The target is Translation elongation factor EFTu-like domain-containing protein, and the chain modelled here may be one domain of it.

Target sequence: MEEEIGVVMHYFTKIGVAVVKIERGSLKVGDKIHIRGHTTDFTQLVESMQVEHEPIQEATPGQSIGLKVVERVREGDKVYKIIE

Starting antibody Fv, heavy chain (HC) and light chain (LC): VH: DVQLQESGPSLVKPSQTLSLTCSVTGDSSTSRQISWIRKFPGNRLEYMGYVSNSGSTNYNPSLKSRISITRDTSKNQYYLDLNSVTTEDTATYYCANLIRFYWGQGTLVTVSA VL: DIVLTQSPATLSVTPGNSVSLSCRASQSVLTLFHWYQQKSHESPRLLIKYARVLDSGIPSRFSGSGSGTDFTLSINSVETEDFGMYFCQQALKYPYTFGGGTKLEIK

The predicted pose of the binder on its target:
Amino acid sequence: MEEEIGVVMHYFTKIGVAVVKIERGSLKVGDKIHIRGHTTDFTQLVESMQVEHEPIQEATPGQSIGLKVVERVREGDKVYKIIE
Amino acid sequence: DVQLQESGPSLVKPSQTLSLTCSVTGDSSTSRQISWIRKFPGNRLEYMGYVSNSGSTNYNPSLKSRISITRDTSKNQYYLDLNSVTTEDTATYYCANLIRFYWGQGTLVTVSA
Amino acid sequence: DIVLTQSPATLSVTPGNSVSLSCRASQSVLTLFHWYQQKSHESPRLLIKYARVLDSGIPSRFSGSGSGTDFTLSINSVETEDFGMYFCQQALKYPYTFGGGTKLEIK
């Protein structure tokens, strides 16, 4: 079961960090996510998230966060939370 | 550098409680979920459970009535208790952070009369 | 529980040759899947995370592929330090599970 929780707004290639706007639900360190788009399809755990270079444990709707990603993402890619 | 170190007795008698400590040093991250994994003679690995950053636990159902994983955040220590052990609990026990992929060196615990 | 089946159980290889190790899951694990190496008396060492992402510090002769139920670890031009056990692990569903291992040994 997957819930769409946000969208990729930007990707910093040098540090492997996506800017993700959280639009619904919540996202916590340790959650399982599936990132999908035209050229993007992979899953990972949430290893770290940050706001203005400060680590956070949980993200809620309305926040734009830095999310460490294991593969390249593109603007407009959708972020899904995997719910067991 | 992050280090995980298991400690505790190497020999436990049947019916007793096996108690191990995982000490974590060098970890400044916000990811503090610690799992316990054991490796039986014959190279079979079994995931035992975790305690999360919030203190929530998740246990392998095969161990649920016997296992407790707890923590002391002031000491950065994590504890495994496995009660009512038998010789089938003889294994090398590891603590690990499986979000960031750090493993302890492992400690062999033998259950023998 | 999700069962992971590794094959072959033992793989004998002459250094310099290339090998592939297989792991099959009893149900889809997407790409929430990892490969470890474990040498005698050591803890597991992560090689490949999320099916195909090489961990930092792991030589580029290692690579991973697959998604869903069928996964492969490839080692190009095996070196003497590569001999040991290899385990797969799924990370989709608790309890996490591991494969039974493949022993890579010198021919």

Structures and rankings alike are computer predictions of binding, taken from a model's own judgement of the interface; nothing here has been measured.

The first candidate carries a single edit, asparagine in place of HC Ser31, in the first heavy-chain loop (residues are counted sequentially along each chain). It ranks level with the starting design, which stays the running best. Ser31 only grazes the target's Val29 and Gln57, while Asn31 packs against both. The added contact is real in the model but small, and it probably sits at the edge of the interface, where a little more polar surface changes little.

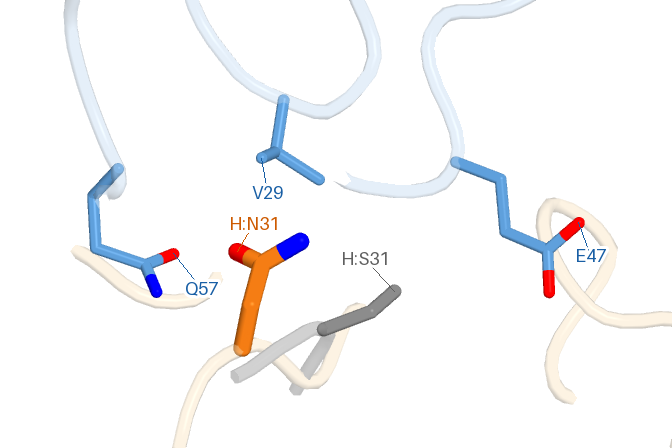
Asparagine in place of HC Ser31, with the old side chain in gray, the new one in orange, and the target's Val29, Glu47 and Gln57 in blue. In every panel, a dashed line is a polar contact in that particular model; the text follows the consensus of the predictions, so the two can differ.

The next candidate makes two edits to the starting design: glutamate in place of HC Thr30 and lysine in place of HC Arg100. Together they are predicted to be harmless, with no real change in rank, so the starting design is kept. Thr30 packs on the target's Pro55 and hydrogen-bonds to Gln57 through both its backbone and its side chain; Glu30 holds no steady contact. Arg100, in the third heavy-chain loop, forms a salt bridge with the target's Glu47, whereas Lys100 hydrogen-bonds to that residue's backbone. Nearby, LC Lys49 picks up a salt bridge with Glu47 and LC Tyr50 a hydrogen bond to it. A plausible reading is that these new partners for Glu47 offset what is lost, though the pair can't show what either edit does alone.

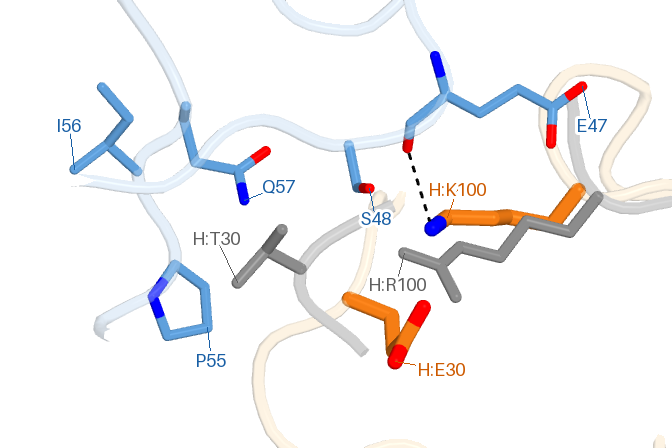
Lysine in place of HC Arg100 and glutamate in place of HC Thr30, shown with the target's Glu47, Ser48, Pro55, Ile56 and Gln57.

Two neighbors in the second heavy-chain loop change in the following candidate: phenylalanine in place of HC Asn53 and aspartate in place of HC Ser54. It ranks far lower than the running best and is dropped. Asn53 hydrogen-bonds to the target's Gln57, and Ser54 has no steady contact. With both edits the model no longer settles on a believable placement of the antibody, so there are no new contacts to read. Phenylalanine can't replace the side-chain hydrogen bonding of asparagine, which may contribute, but the aspartate could matter as much.

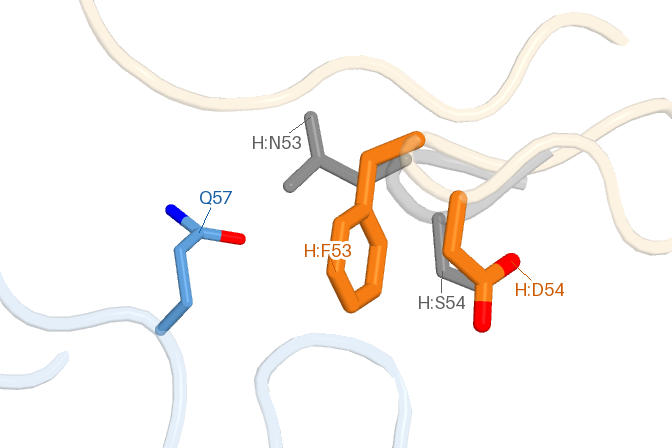
Phenylalanine in place of HC Asn53 and aspartate in place of HC Ser54, laid onto the earlier design's pose, with the target's Gln57.

Now the third light-chain loop, with aspartate in place of LC Ala91. Predicted binding is much weaker, and the starting design remains the one to beat. This is instructive, because the contacts near the edit look better: Ala91 merely grazes the target's Lys32, while Asp91 forms a salt bridge with it and a backbone hydrogen bond, and LC Tyr96 gains a hydrogen bond to the same lysine. Across the interface, however, HC Ile99 loses its packing on the target's Glu47. Perhaps a larger, charged side chain is poorly tolerated at this spot, so that a good local pairing comes at the expense of the wider fit.

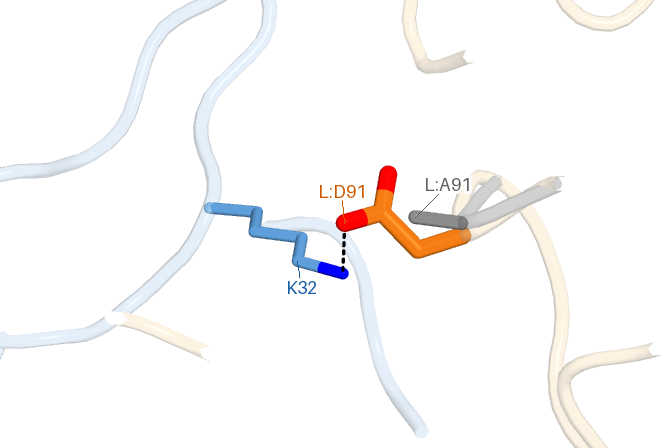
Aspartate in place of LC Ala91, with the old binder laid onto the new pose and the target's Lys32 drawn.

Another candidate built on the starting design pairs lysine in place of LC Leu32 with tryptophan in place of LC Lys93. Its predicted affinity falls sharply, and it is set aside. In the first light-chain loop, Leu32 packs on the target's Lys32, Thr43 and Gln44, and its backbone hydrogen-bonds to Thr43. Lys93 packs on the target's Glu84. The edited pair leaves the model without a confident arrangement. Putting a lysine close to the target's own Lys32 invites charge repulsion, a likely contributor, but the tryptophan also removes a positive charge near Glu84, and the two effects can't be separated here.

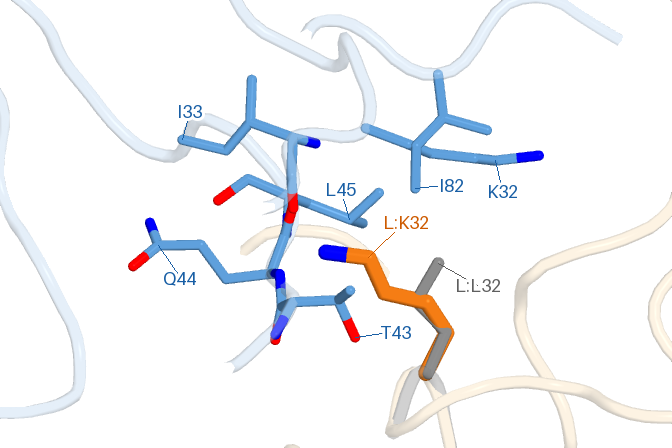
Lysine in place of LC Leu32, laid onto the earlier design's pose, with the target's Lys32, Ile33, Thr43, Gln44, Leu45 and Ile82.

One edit on each chain comes next: serine in place of HC Leu98 and isoleucine in place of LC Tyr50. The combination is predicted to be very harmful, and the running best doesn't change. Leu98 makes only slight contact with the target's Leu45. Tyr50 does much more, packing on Gln44, Leu45 and Val70 while its side chain hydrogen-bonds to the backbone of Leu45. Isoleucine could still offer greasy surface but has no polar group to make that hydrogen bond, which may be part of the trouble. No reliable pose emerges, and the serine may share the blame.

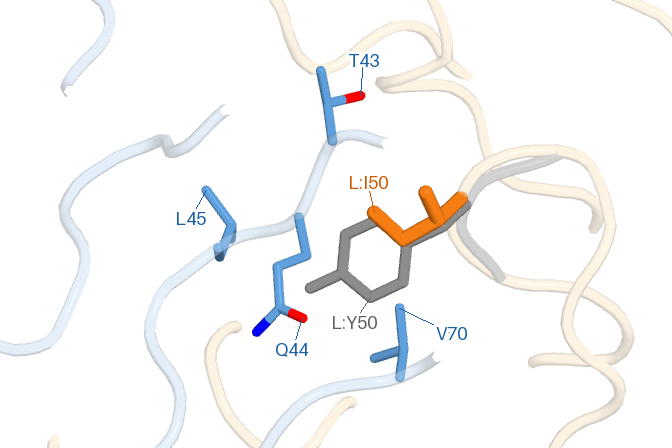
Isoleucine in place of LC Tyr50, laid onto the earlier design's pose, with the target's Thr43, Gln44, Leu45 and Val70.

The light chain then takes asparagine in place of LC Arg52 and phenylalanine in place of LC Tyr96. This candidate ranks far below the starting design, which is retained. Arg52, in the second light-chain loop, forms a salt bridge with the target's Glu71 and hydrogen-bonds to the backbone of Asp41; Tyr96 lies lightly against Lys32 and Leu45. The model finds no dependable pose for the edited antibody. Asparagine carries no charge to pair with Glu71, a probable weakness, though the loss of the tyrosine's hydroxyl can't be excluded.

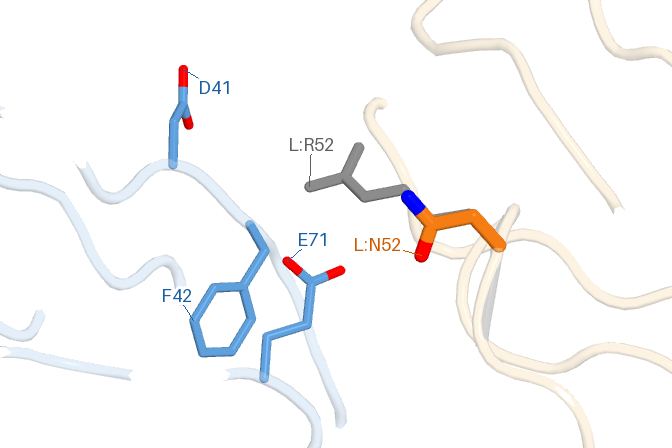
Asparagine in place of LC Arg52, laid onto the earlier design's pose, with the target's Asp41, Phe42 and Glu71.

A single edit at the same position follows: tyrosine in place of LC Arg52. On its own it is predicted to weaken binding greatly, so the arginine stays. Here the model does give a pose, and Tyr52 isn't idle, since it packs on the target's Glu71 and hydrogen-bonds to it. What disappears is the salt bridge and the hydrogen bond to the backbone of Asp41. Farther off, HC Ile99 no longer packs on Glu47, and LC Leu92 loses its backbone hydrogen bond to Lys32. The simplest inference is that a neutral ring is a poor substitute for a positive charge beside Glu71.

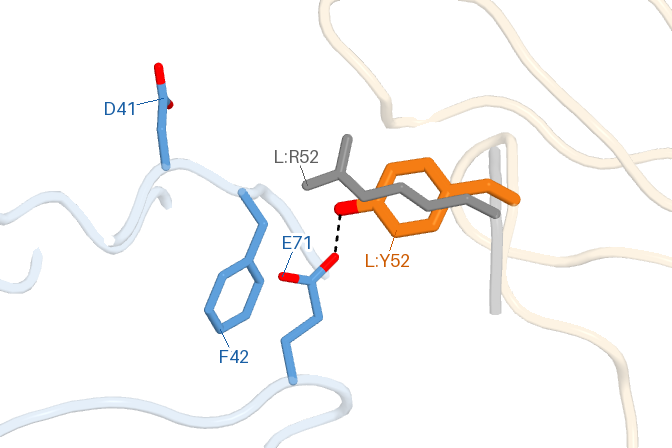
Tyrosine in place of LC Arg52, shown with the target's Asp41, Phe42 and Glu71.

Back in the first light-chain loop, a lone edit puts glutamate in place of LC Leu32. The predicted loss is again large, and the running best is still the starting design. A negative charge might seem welcome near the target's Lys32, yet no confident pose appears. Since lysine also fared badly here, if in company, the sign of the charge is probably not the whole story: either residue gives up the nonpolar side chain that packs on Lys32, Thr43 and Gln44.

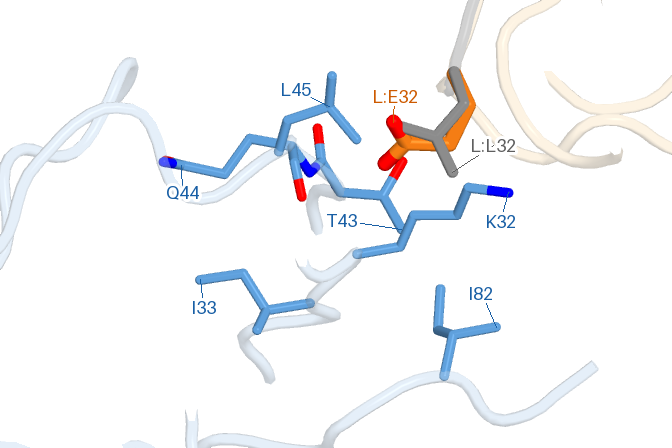
Glutamate in place of LC Leu32, laid onto the earlier design's pose, with the target's Lys32, Ile33, Thr43, Gln44, Leu45 and Ile82.

The next candidate has lysine in place of LC Tyr94, in the third light-chain loop. It ranks about even with the starting design and isn't carried forward. Tyr94 lightly touches the target's Lys32 and Glu84; Lys94 forms a backbone hydrogen bond to Glu84, but its side chain makes no salt bridge there in the model. That may be why a charge of the right sign brings no predicted benefit.

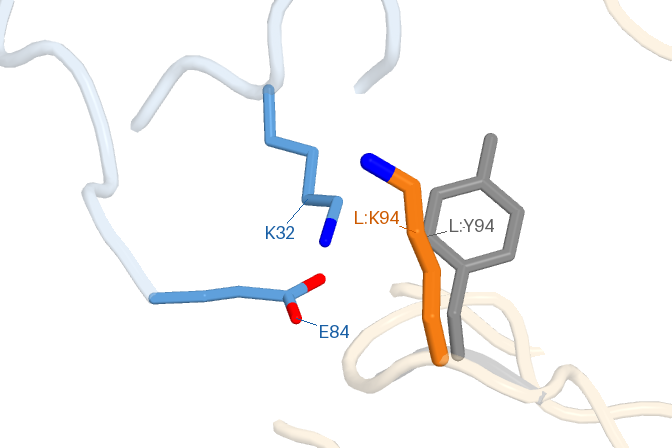
Lysine in place of LC Tyr94, shown with the target's Lys32 and Glu84.

Two edits now go into the starting design together: asparagine in place of HC Ser31, seen earlier by itself, and arginine in place of LC Tyr94. This candidate ranks higher and becomes the running best. Asn31 again packs on the target's Val29 and Gln57. Arg94 packs on Glu84, forms a salt bridge with it, and adds a backbone hydrogen bond, despite lying near the like charge of Lys32. LC Leu32 also gains packing on Leu45, and LC Tyr96 on Lys32. Because Asn31 alone was neutral, the arginine's salt bridge is the likelier source of the gain, although the two may work only in combination.

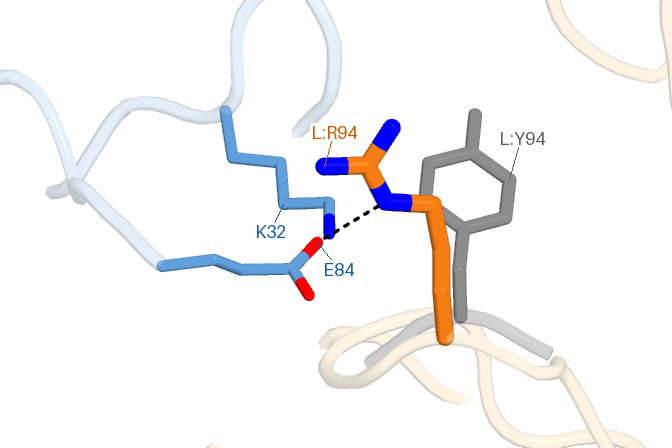
Arginine in place of LC Tyr94, shown with the target's Lys32 and Glu84.

Starting from that new best, a candidate combines aspartate in place of LC Tyr50 with phenylalanine in place of LC Tyr96. It does far worse, and both tyrosines are kept. Tyr50 packs on the target's Gln44 and Val70 and hydrogen-bonds to the backbone of Leu45, while Tyr96 packs on Lys32. The model loses confidence in the pose. Aspartate lacks the aromatic surface that rests on Val70, a reasonable partial explanation, but the phenylalanine came along too.

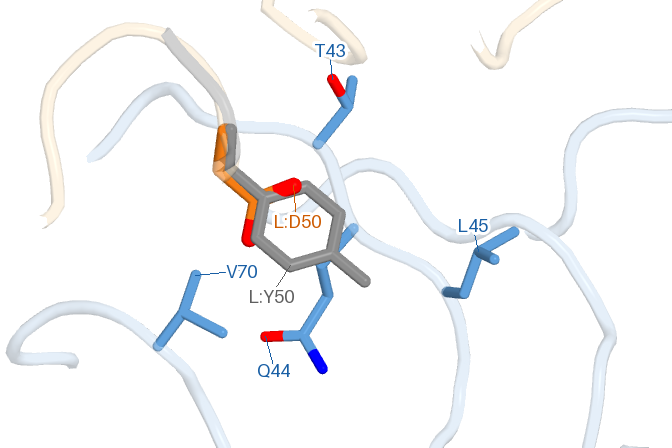
Aspartate in place of LC Tyr50, laid onto the earlier design's pose, with the target's Thr43, Gln44, Leu45 and Val70.

Two heavy-chain serines change next: isoleucine in place of HC Ser29 and threonine in place of HC Ser52. Predicted binding is stronger, and this version takes over as the running best. None of the four side chains, old or new, has a steady contact with the target. Elsewhere, LC Tyr96 gains a hydrogen bond to Lys32, while HC Thr30 loses its side-chain hydrogen bond to Gln57 and HC Asn31 its packing on Val29. That mixed exchange doesn't account for the improvement, nor can it be assigned to one edit.

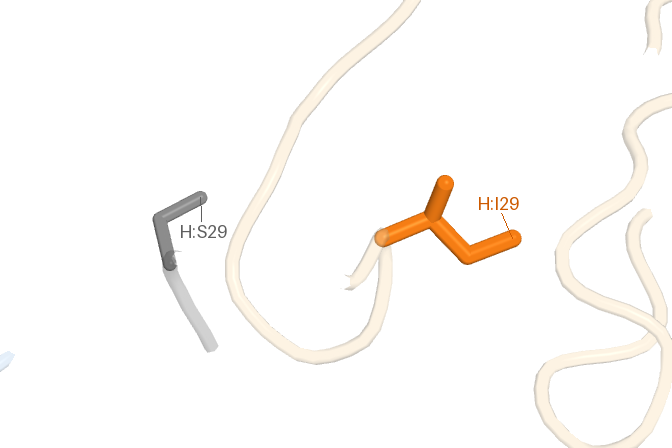
Isoleucine in place of HC Ser29, with the old binder laid onto the new pose and no target residue close enough to be drawn.

Position 91 of the light chain returns with glycine in place of LC Ala91. The candidate ranks higher than its parent and is carried forward. Gly91, like the alanine, only brushes the target's Lys32, so the edit gains nothing directly. Instead, HC Ile99 now packs on Leu45 and LC Leu30 on His34. A smaller residue may let the surrounding loops settle more closely, which would also fit the poor result with the bulkier aspartate.

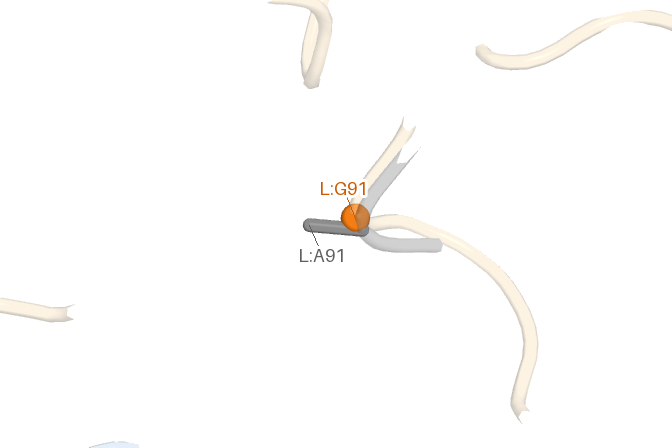
Glycine in place of LC Ala91, with no target residue close enough to be drawn.

The following candidate edits two light-chain arginines: leucine in place of LC Arg52 and glutamine in place of LC Arg94. Predicted affinity drops steeply, and the glycine-bearing parent remains the running best. The parent's Arg52 pairs with the target's Glu71 and hydrogen-bonds to the backbone of Asp41; its Arg94 pairs with Glu84. Both replacements are neutral, so neither can form a salt bridge, and no trustworthy pose results. Losing two charge pairings is a sensible explanation, with the share of each unknown.

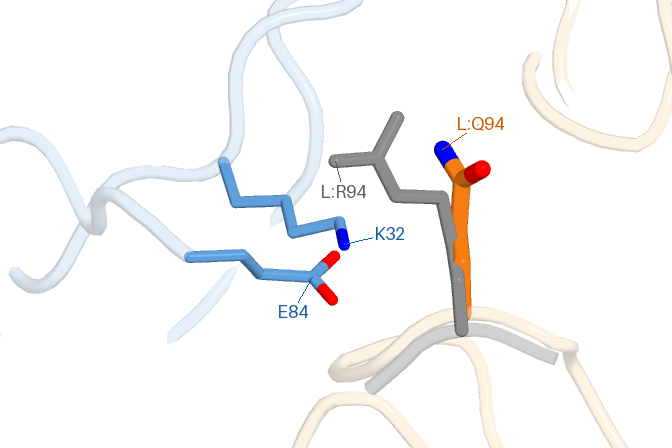
Glutamine in place of LC Arg94, laid onto the earlier design's pose, with the target's Lys32 and Glu84.

The overall best is therefore the design with HC Asn31, Ile29 and Thr52 and LC Arg94 and Gly91. It ranks far above the starting antibody, with a confidently predicted interface.

Final design, HC and LC: VH: DVQLQESGPSLVKPSQTLSLTCSVTGDSITNRQISWIRKFPGNRLEYMGYVTNSGSTNYNPSLKSRISITRDTSKNQYYLDLNSVTTEDTATYYCANLIRFYWGQGTLVTVSA VL: DIVLTQSPATLSVTPGNSVSLSCRASQSVLTLFHWYQQKSHESPRLLIKYARVLDSGIPSRFSGSGSGTDFTLSINSVETEDFGMYFCQQGLKRPYTFGGGTKLEIK

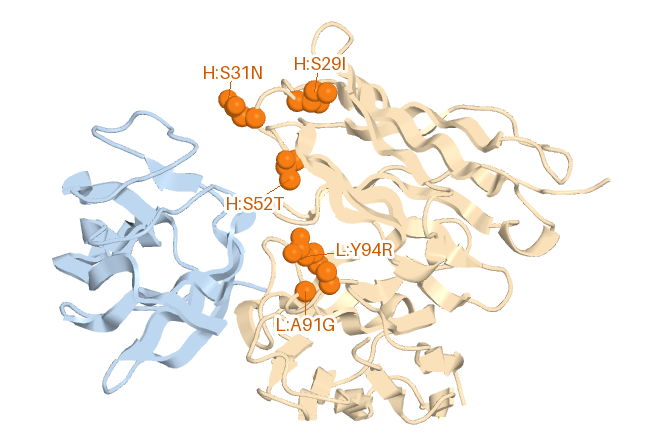
The whole final complex, with the target in pale blue, the binder in pale orange, and the side chains that differ from the start as orange spheres.

What the predictions favor for this target is a light chain that matches a mixed surface of charged, polar and greasy patches. LC position 52 wants arginine, facing Glu71 and the backbone of Asp41: tyrosine fails there alone, and asparagine and leucine fail in company. LC position 94 seems to reward arginine opposite Glu84, while lysine is merely neutral. LC position 32 calls for a nonpolar side chain such as leucine; glutamate is harmful by itself, and lysine does badly alongside another edit. LC position 91 favors something very small, glycine over alanine, and aspartate is best avoided even though it finds a salt bridge.

Other lessons are less certain. LC Tyr50 and Tyr96 look worth keeping for their packing and hydrogen bonds, but neither was ever changed alone. On the heavy chain, Asn53 is a sensible residue to leave facing Gln57, with the same caution. HC Arg100 pairs with Glu47, yet lysine is tolerated there when Thr30 changes too. The benefit of Ile29 and Thr52 is best treated as a pair effect without a visible cause. More broadly, a new contact beside an edit is no guarantee of a better prediction; the rest of the interface has to hold as well.